# Mutating a minibinder against an Rrf2 family regulator

The binder covers a mostly helical surface on an Rrf2 family transcriptional regulator from unclassified Spirochaetota. A broad hydrophobic patch, which includes the target's N-terminal loop, is bordered by arginines and glutamates. The 91-residue minibinder meets it with helices 2 and 3.

Target sequence: MKMPTKLRYGLRFMANIAEYYGRNELISISHIAEEEQISNKYLEQIISSFVKAGFIKGNRGKGGGYKLIKDPKKISIYDISSALGEDMTFVPCVRGVKNCYRKAKKRCAVGDFWHEMSDQVVDLMKNRSLNDLLVKN

Starting binder: SEKEERLKLYEEESKEQVEEMERLAEAAMKAKTKEEFMQLMQQMFMMFFQELLFGKPEAKDAGANKVADERMDKEEKILKEVMKELVERYG

All structures and outcomes here are computed predictions, and none is a laboratory measurement. Each mutant is made from the current lead and compared with it, and its mutations carry forward only if it comes out ahead. Binder residues are identified by position, while names such as R8 always belong to the target.

## 1. Position 38

Problem: What does M to A at position 38 do?

Solution: The prediction is essentially unchanged. Alanine still touches F113 from helix 2, so a long side chain seems unnecessary, although position 46 loses M117.

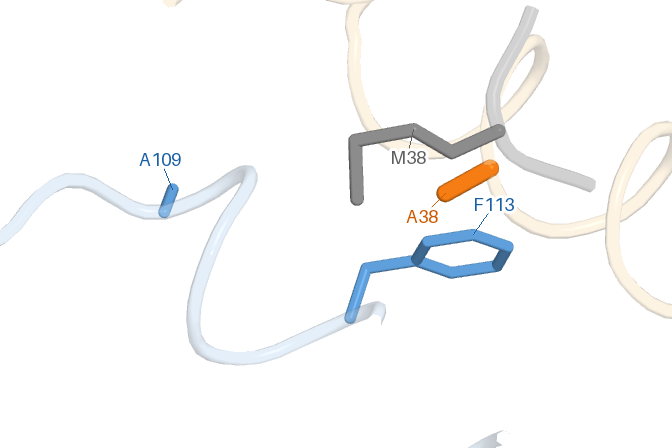
M to A at position 38 near A109 and F113, with the old side chain gray, the new one orange and target residues blue. Dashes in these pictures mark polar contacts in a single prediction; the text goes by what most predictions agree on, which may be fewer bonds.

## 2. Position 49

Problem: How does F to R at position 49 fare?

Solution: It is predicted to bind far worse. The helix 2 phenylalanine nestles among M3, P4, F90 and V121, whereas the mutant cannot be placed reliably. Burying a charge among these nonpolar groups is probably costly.

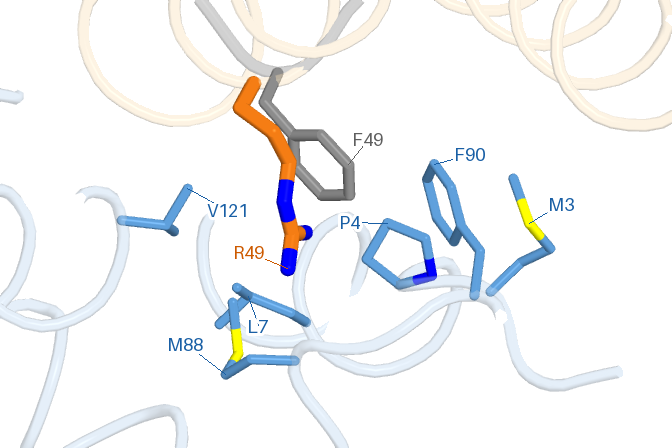
F to R at position 49, with M3, P4, F90 and V121.

## 3. Position 62

Problem: What follows from A to Q at position 62?

Solution: The mutant comes out level. Glutamine keeps the contact with Q37 and adds a hydrogen bond to the E34 backbone, which may merely replace one with water.

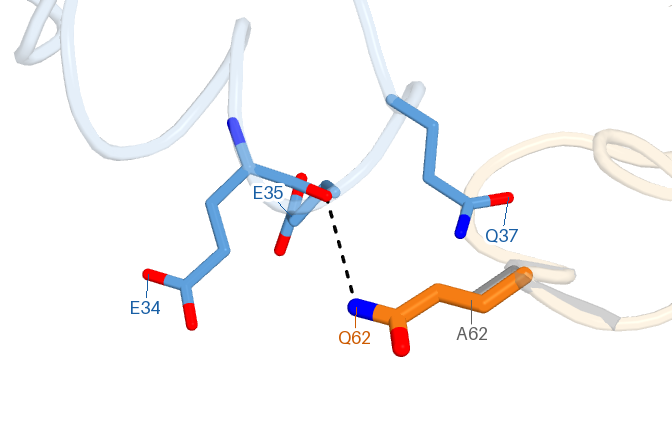
A to Q at position 62, with E34, E35 and Q37.

## 4. Position 53

Problem: How does L to I at position 53 compare?

Solution: It comes out ahead in the prediction and becomes the current lead. This helix 2 side chain keeps L124 and trades M125 for I77, while position 49 gains M88. Isoleucine's branching may fit this hydrophobic spot better.

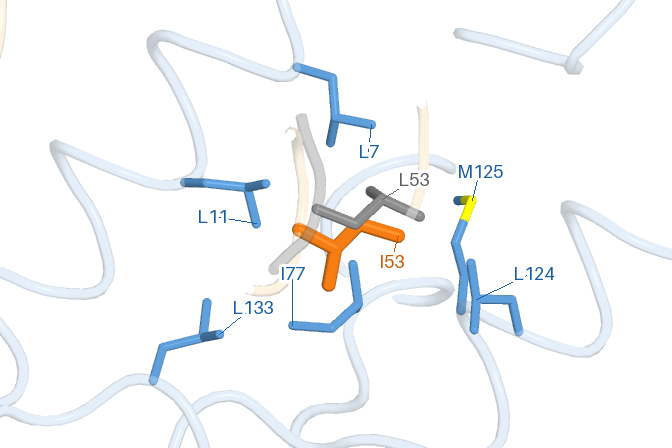
L to I at position 53, with I77, L124 and M125.

## 5. Positions 42, 54 and 76

Problem: What happens with Q to R at position 42, F to L at 54 and E to F at 76?

Solution: The mutant is predicted to bind worse. Arginine exchanges a hydrogen bond to Q120 for a salt bridge with E116, leucine retains L124 and R128, and phenylalanine lies against M1, M3 and P4. However, position 48 loses M3, 49 loses P4 and 60 loses Y20. No single mutation can be blamed.

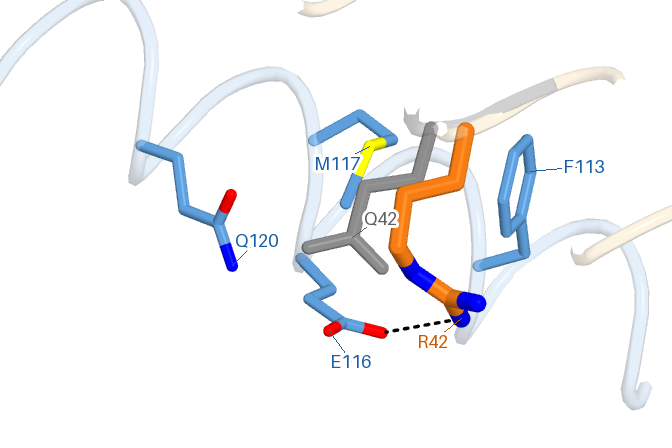
Q to R at position 42, with F113, E116, M117 and Q120.

## 6. Positions 49, 65 and 80

Problem: What comes of F to V at position 49, N to F at 65 and K to N at 80?

Solution: The prediction is roughly a tie. Valine keeps only V121, position 65 gives up its hydrogen bonds to E36, and position 80 moves from M3 to bond with the M1 backbone. New packing elsewhere may offset the losses.

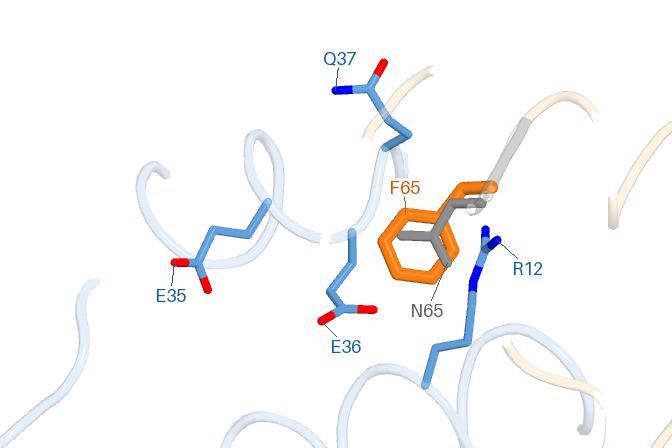
N to F at position 65, with R12, E36 and Q37.

## 7. Positions 46, 69 and 86

Problem: How do M to I at position 46, D to T at 69 and L to V at 86 fare together?

Solution: They come out far behind in the prediction. On helix 3, threonine forfeits aspartate's salt bridges with R8 and R12. Position 46 also loses M117 and L124, and 86 loses F113 and W114, so both charge and packing may contribute.

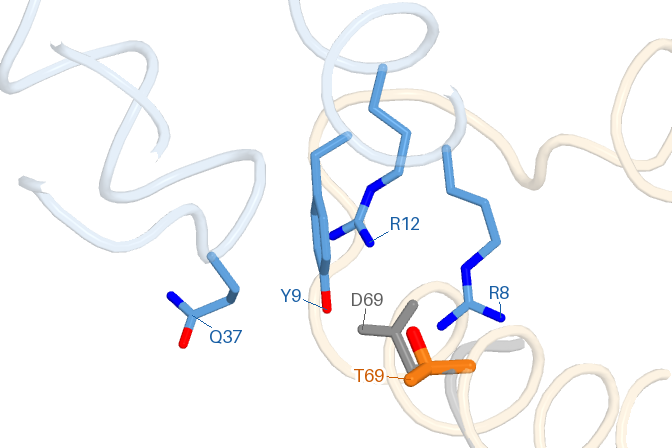
D to T at position 69, with R8, Y9 and R12.

## 8. Positions 61, 65 and 86

Problem: What is the effect of D to A at position 61, N to D at 65 and L to I at 86?

Solution: Predicted binding is worse. Where asparagine donates hydrogen bonds to E36, aspartate brings a like charge, a plausible source of repulsion. Position 86 also sheds most of its packing, while 61 stays marginal.

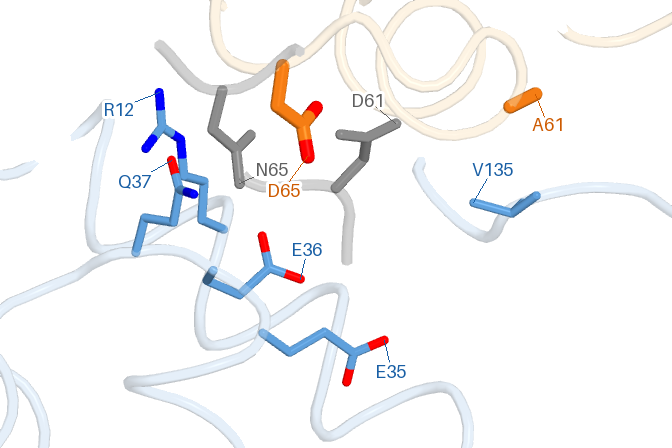
N to D at position 65 and D to A at 61, with E35, E36 and V135.

## 9. Positions 52, 72 and 86

Problem: What about L to Q at position 52, M to N at 72 and L to A at 86?

Solution: This mutant falls behind in the prediction. The old side chains rest against L7, R8, V110, F113 and W114, but their polar or smaller replacements only graze the target. Lost nonpolar packing is the likely cost.

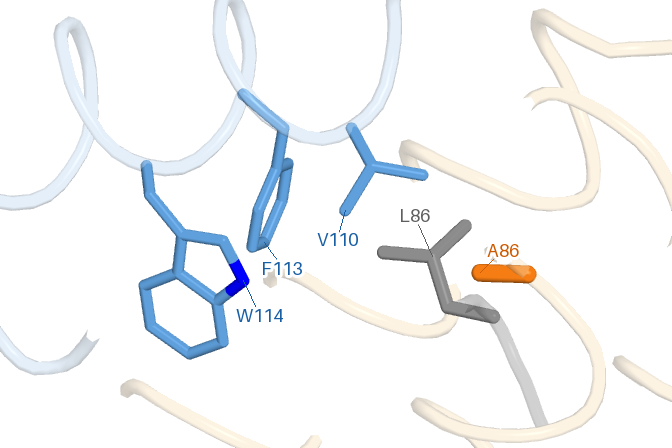
L to A at position 86, with V110, F113 and W114.

## 10. Position 42

Problem: What does Q to R at position 42 do alone?

Solution: It is predicted to bind better, and joins isoleucine 53 in the current lead. This helix 2 residue keeps M117 and swaps its Q120 hydrogen bond for a salt bridge with E116, probably a more favorable pairing. Mutant 5's setback therefore seems to involve its other mutations.

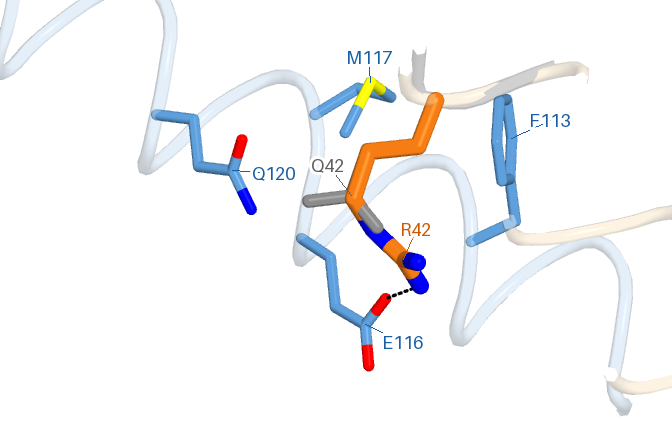
Q to R at position 42, with E116, M117 and Q120.

## 11. Position 49

Problem: How does F to M at position 49 fare?

Solution: The prediction hardly moves. Methionine retains only V121 of the ring's partners. Alongside mutants 2 and 6, this suggests that being nonpolar matters more here than being aromatic.

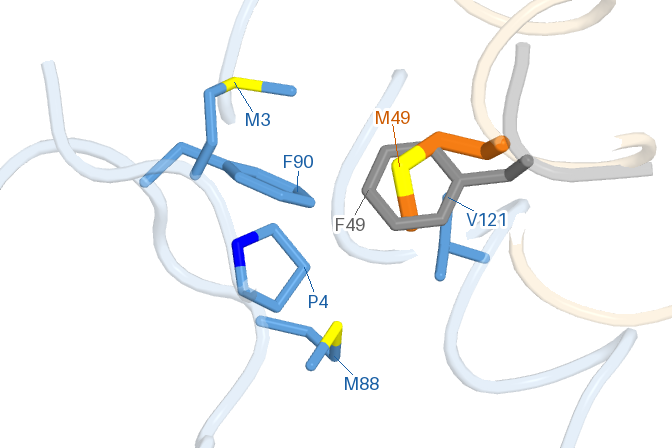
F to M at position 49, with M88, F90 and V121.

## 12. Positions 54, 61 and 72

Problem: What follows from F to L at position 54, D to F at 61 and M to L at 72?

Solution: The mutant is predicted to bind about as well. Position 54 keeps R128 but loses L124 and L133, phenylalanine 61 finds no lasting partner, and 72 still meets R8. Gains elsewhere, including a salt bridge from position 60 to E36, may compensate.

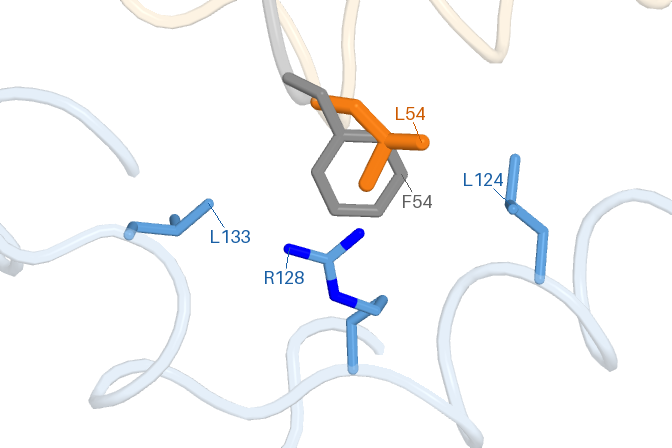
F to L at position 54, with L124, R128 and L133.

## 13. Position 48

Problem: What does F to Y at position 48 do?

Solution: It comes out behind in the prediction. Both rings touch M3, and other contacts shift both ways without clearly explaining the result. The added hydroxyl may be poorly accommodated.

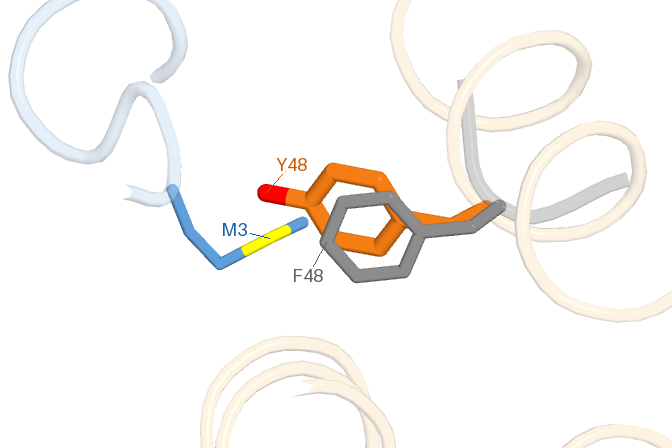
F to Y at position 48, beside M3.

## 14. Position 83

Problem: How does M to V at position 83 compare?

Solution: It draws level with the current lead. Valine reaches M1 and W114 from helix 3 just as methionine does, so a smaller hydrophobic group appears sufficient.

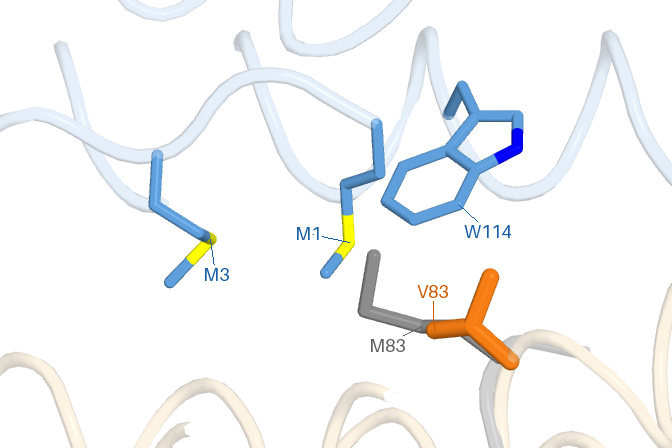
M to V at position 83, with M1, M3 and W114.

## 15. Position 79

Problem: What happens with L to P at position 79?

Solution: The mutant is predicted to bind worse. Leucine only brushes M3, so little direct contact is lost. Proline lacks the backbone NH needed for helical hydrogen bonding and probably disturbs helix 3.

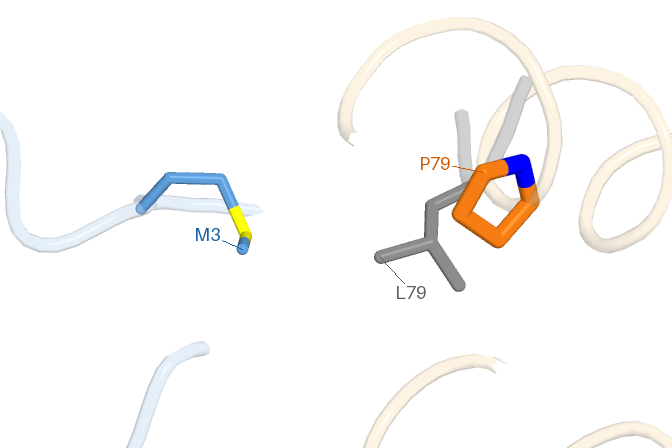
L to P at position 79, beside M3.

## 16. Positions 42, 69 and 76

Problem: What comes of R to K at position 42, D to Q at 69 and E to N at 76?

Solution: The prediction puts it far behind. Lysine preserves the E116 salt bridge and asparagine still touches M3, but glutamine reduces the salt bridges with R8 and R12 to a hydrogen bond with R8. That lost charge is the main suspect, though it is not isolated.

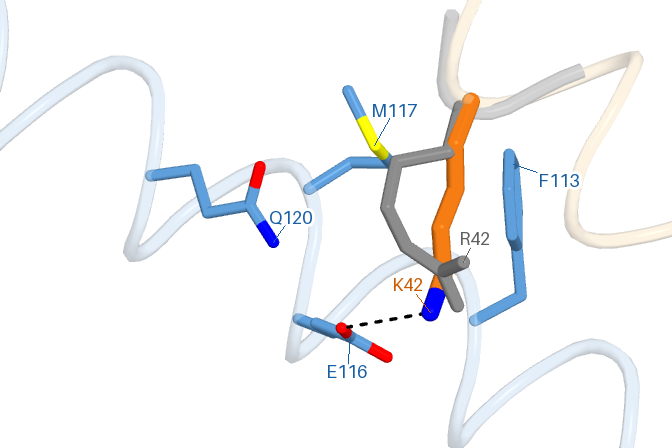
R to K at position 42, with E116 and M117.

## 17. Positions 46, 60 and 80

Problem: How do M to I at position 46, K to E at 60 and K to D at 80 fare?

Solution: Together they are predicted to bind worse. Reversing the charge at 60 removes its salt bridge with E19 and its contact with E35, and plausibly suits this acidic patch poorly. Position 46 also shifts from Q120 to M117, and 80 loses a faint contact with M3.

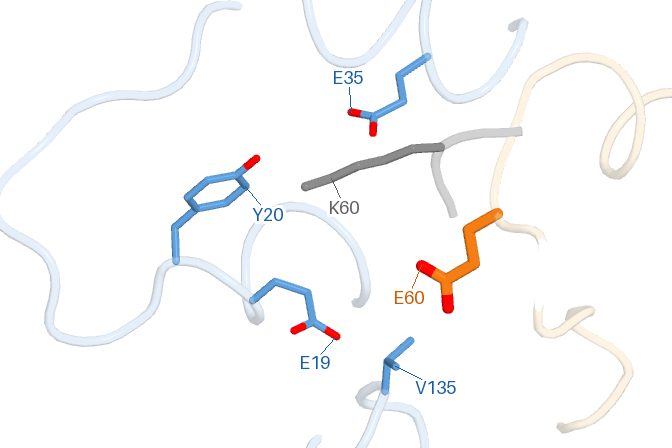
K to E at position 60, with E19, E35 and V135.

## 18. Positions 45, 49 and 69

Problem: What is the effect of F to M at position 45, F to V at 49 and D to V at 69?

Solution: Predicted binding is far worse. Position 45 loses M3, W114 and V121, while 49 keeps only V121. Valine 69 touches Y9 and R12 but cannot form salt bridges. Thinner packing and lost charge may both matter.

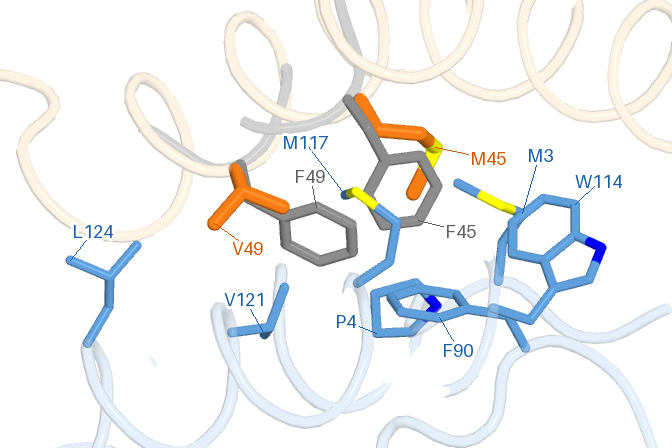
F to M at position 45 and F to V at 49, with F90, W114, M117 and V121.

## 19. Positions 56, 76 and 79

Problem: What happens with K to I at position 56, E to F at 76 and L to M at 79?

Solution: The mutant comes out ahead in the prediction and becomes the current lead. Isoleucine gives up A15 and a salt bridge with E36 to lie against L11 and R12. Phenylalanine extends the M3 contact to M1 and K2, while methionine only skims M1. Added nonpolar packing probably helps, but no mutation earns the credit alone, and phenylalanine 76 also appears in mutant 5, which falls behind.

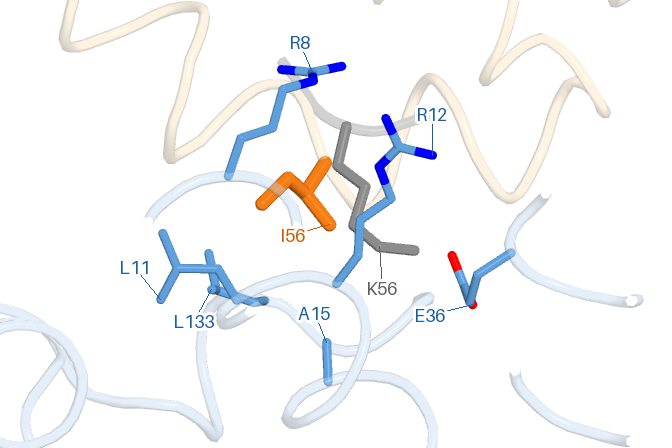
K to I at position 56, with L11, R12, A15 and E36.

## The resulting design

Mutant 19 is the best overall and is predicted to bind far better than the start, with a confidently modelled interface. It carries Q to R at position 42, L to I at 53, K to I at 56, E to F at 76 and L to M at 79.

Final binder: SEKEERLKLYEEESKEQVEEMERLAEAAMKAKTKEEFMQLMRQMFMMFFQELIFGIPEAKDAGANKVADERMDKEFKIMKEVMKELVERYG

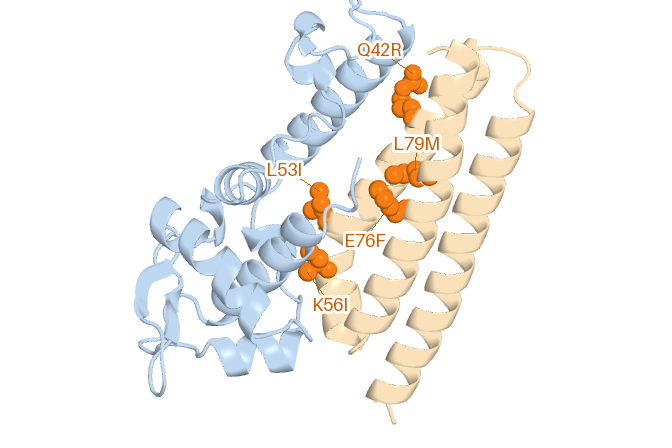
The final complex, with the target pale blue, the binder pale orange and side chains that differ from the start as orange spheres.

## What this target wants

The predictions favor a hydrophobic face on helix 2, with phenylalanines at positions 45 and 48, a nonpolar residue at 49 against V121, and isoleucine at 53 near I77. On helix 3, methionine or valine suits 83, and leucine at 86 covers V110 and F113. Isoleucine at 56, phenylalanine at 76 and methionine at 79 are favored as a set.

Around that face, they favor complementary polar groups. Arginine at 42 pairs with E116 and helps on its own. Combined mutations point to aspartate at 69 for R8 and R12, since every mutant lacking it falls far behind, and to lysine at 60 facing the target's glutamates.

They argue against arginine at 49, tyrosine at 48 and proline at 79 and, less directly, against acidic residues at 60 or 65 and stripping packing from 52, 72 and 86 together.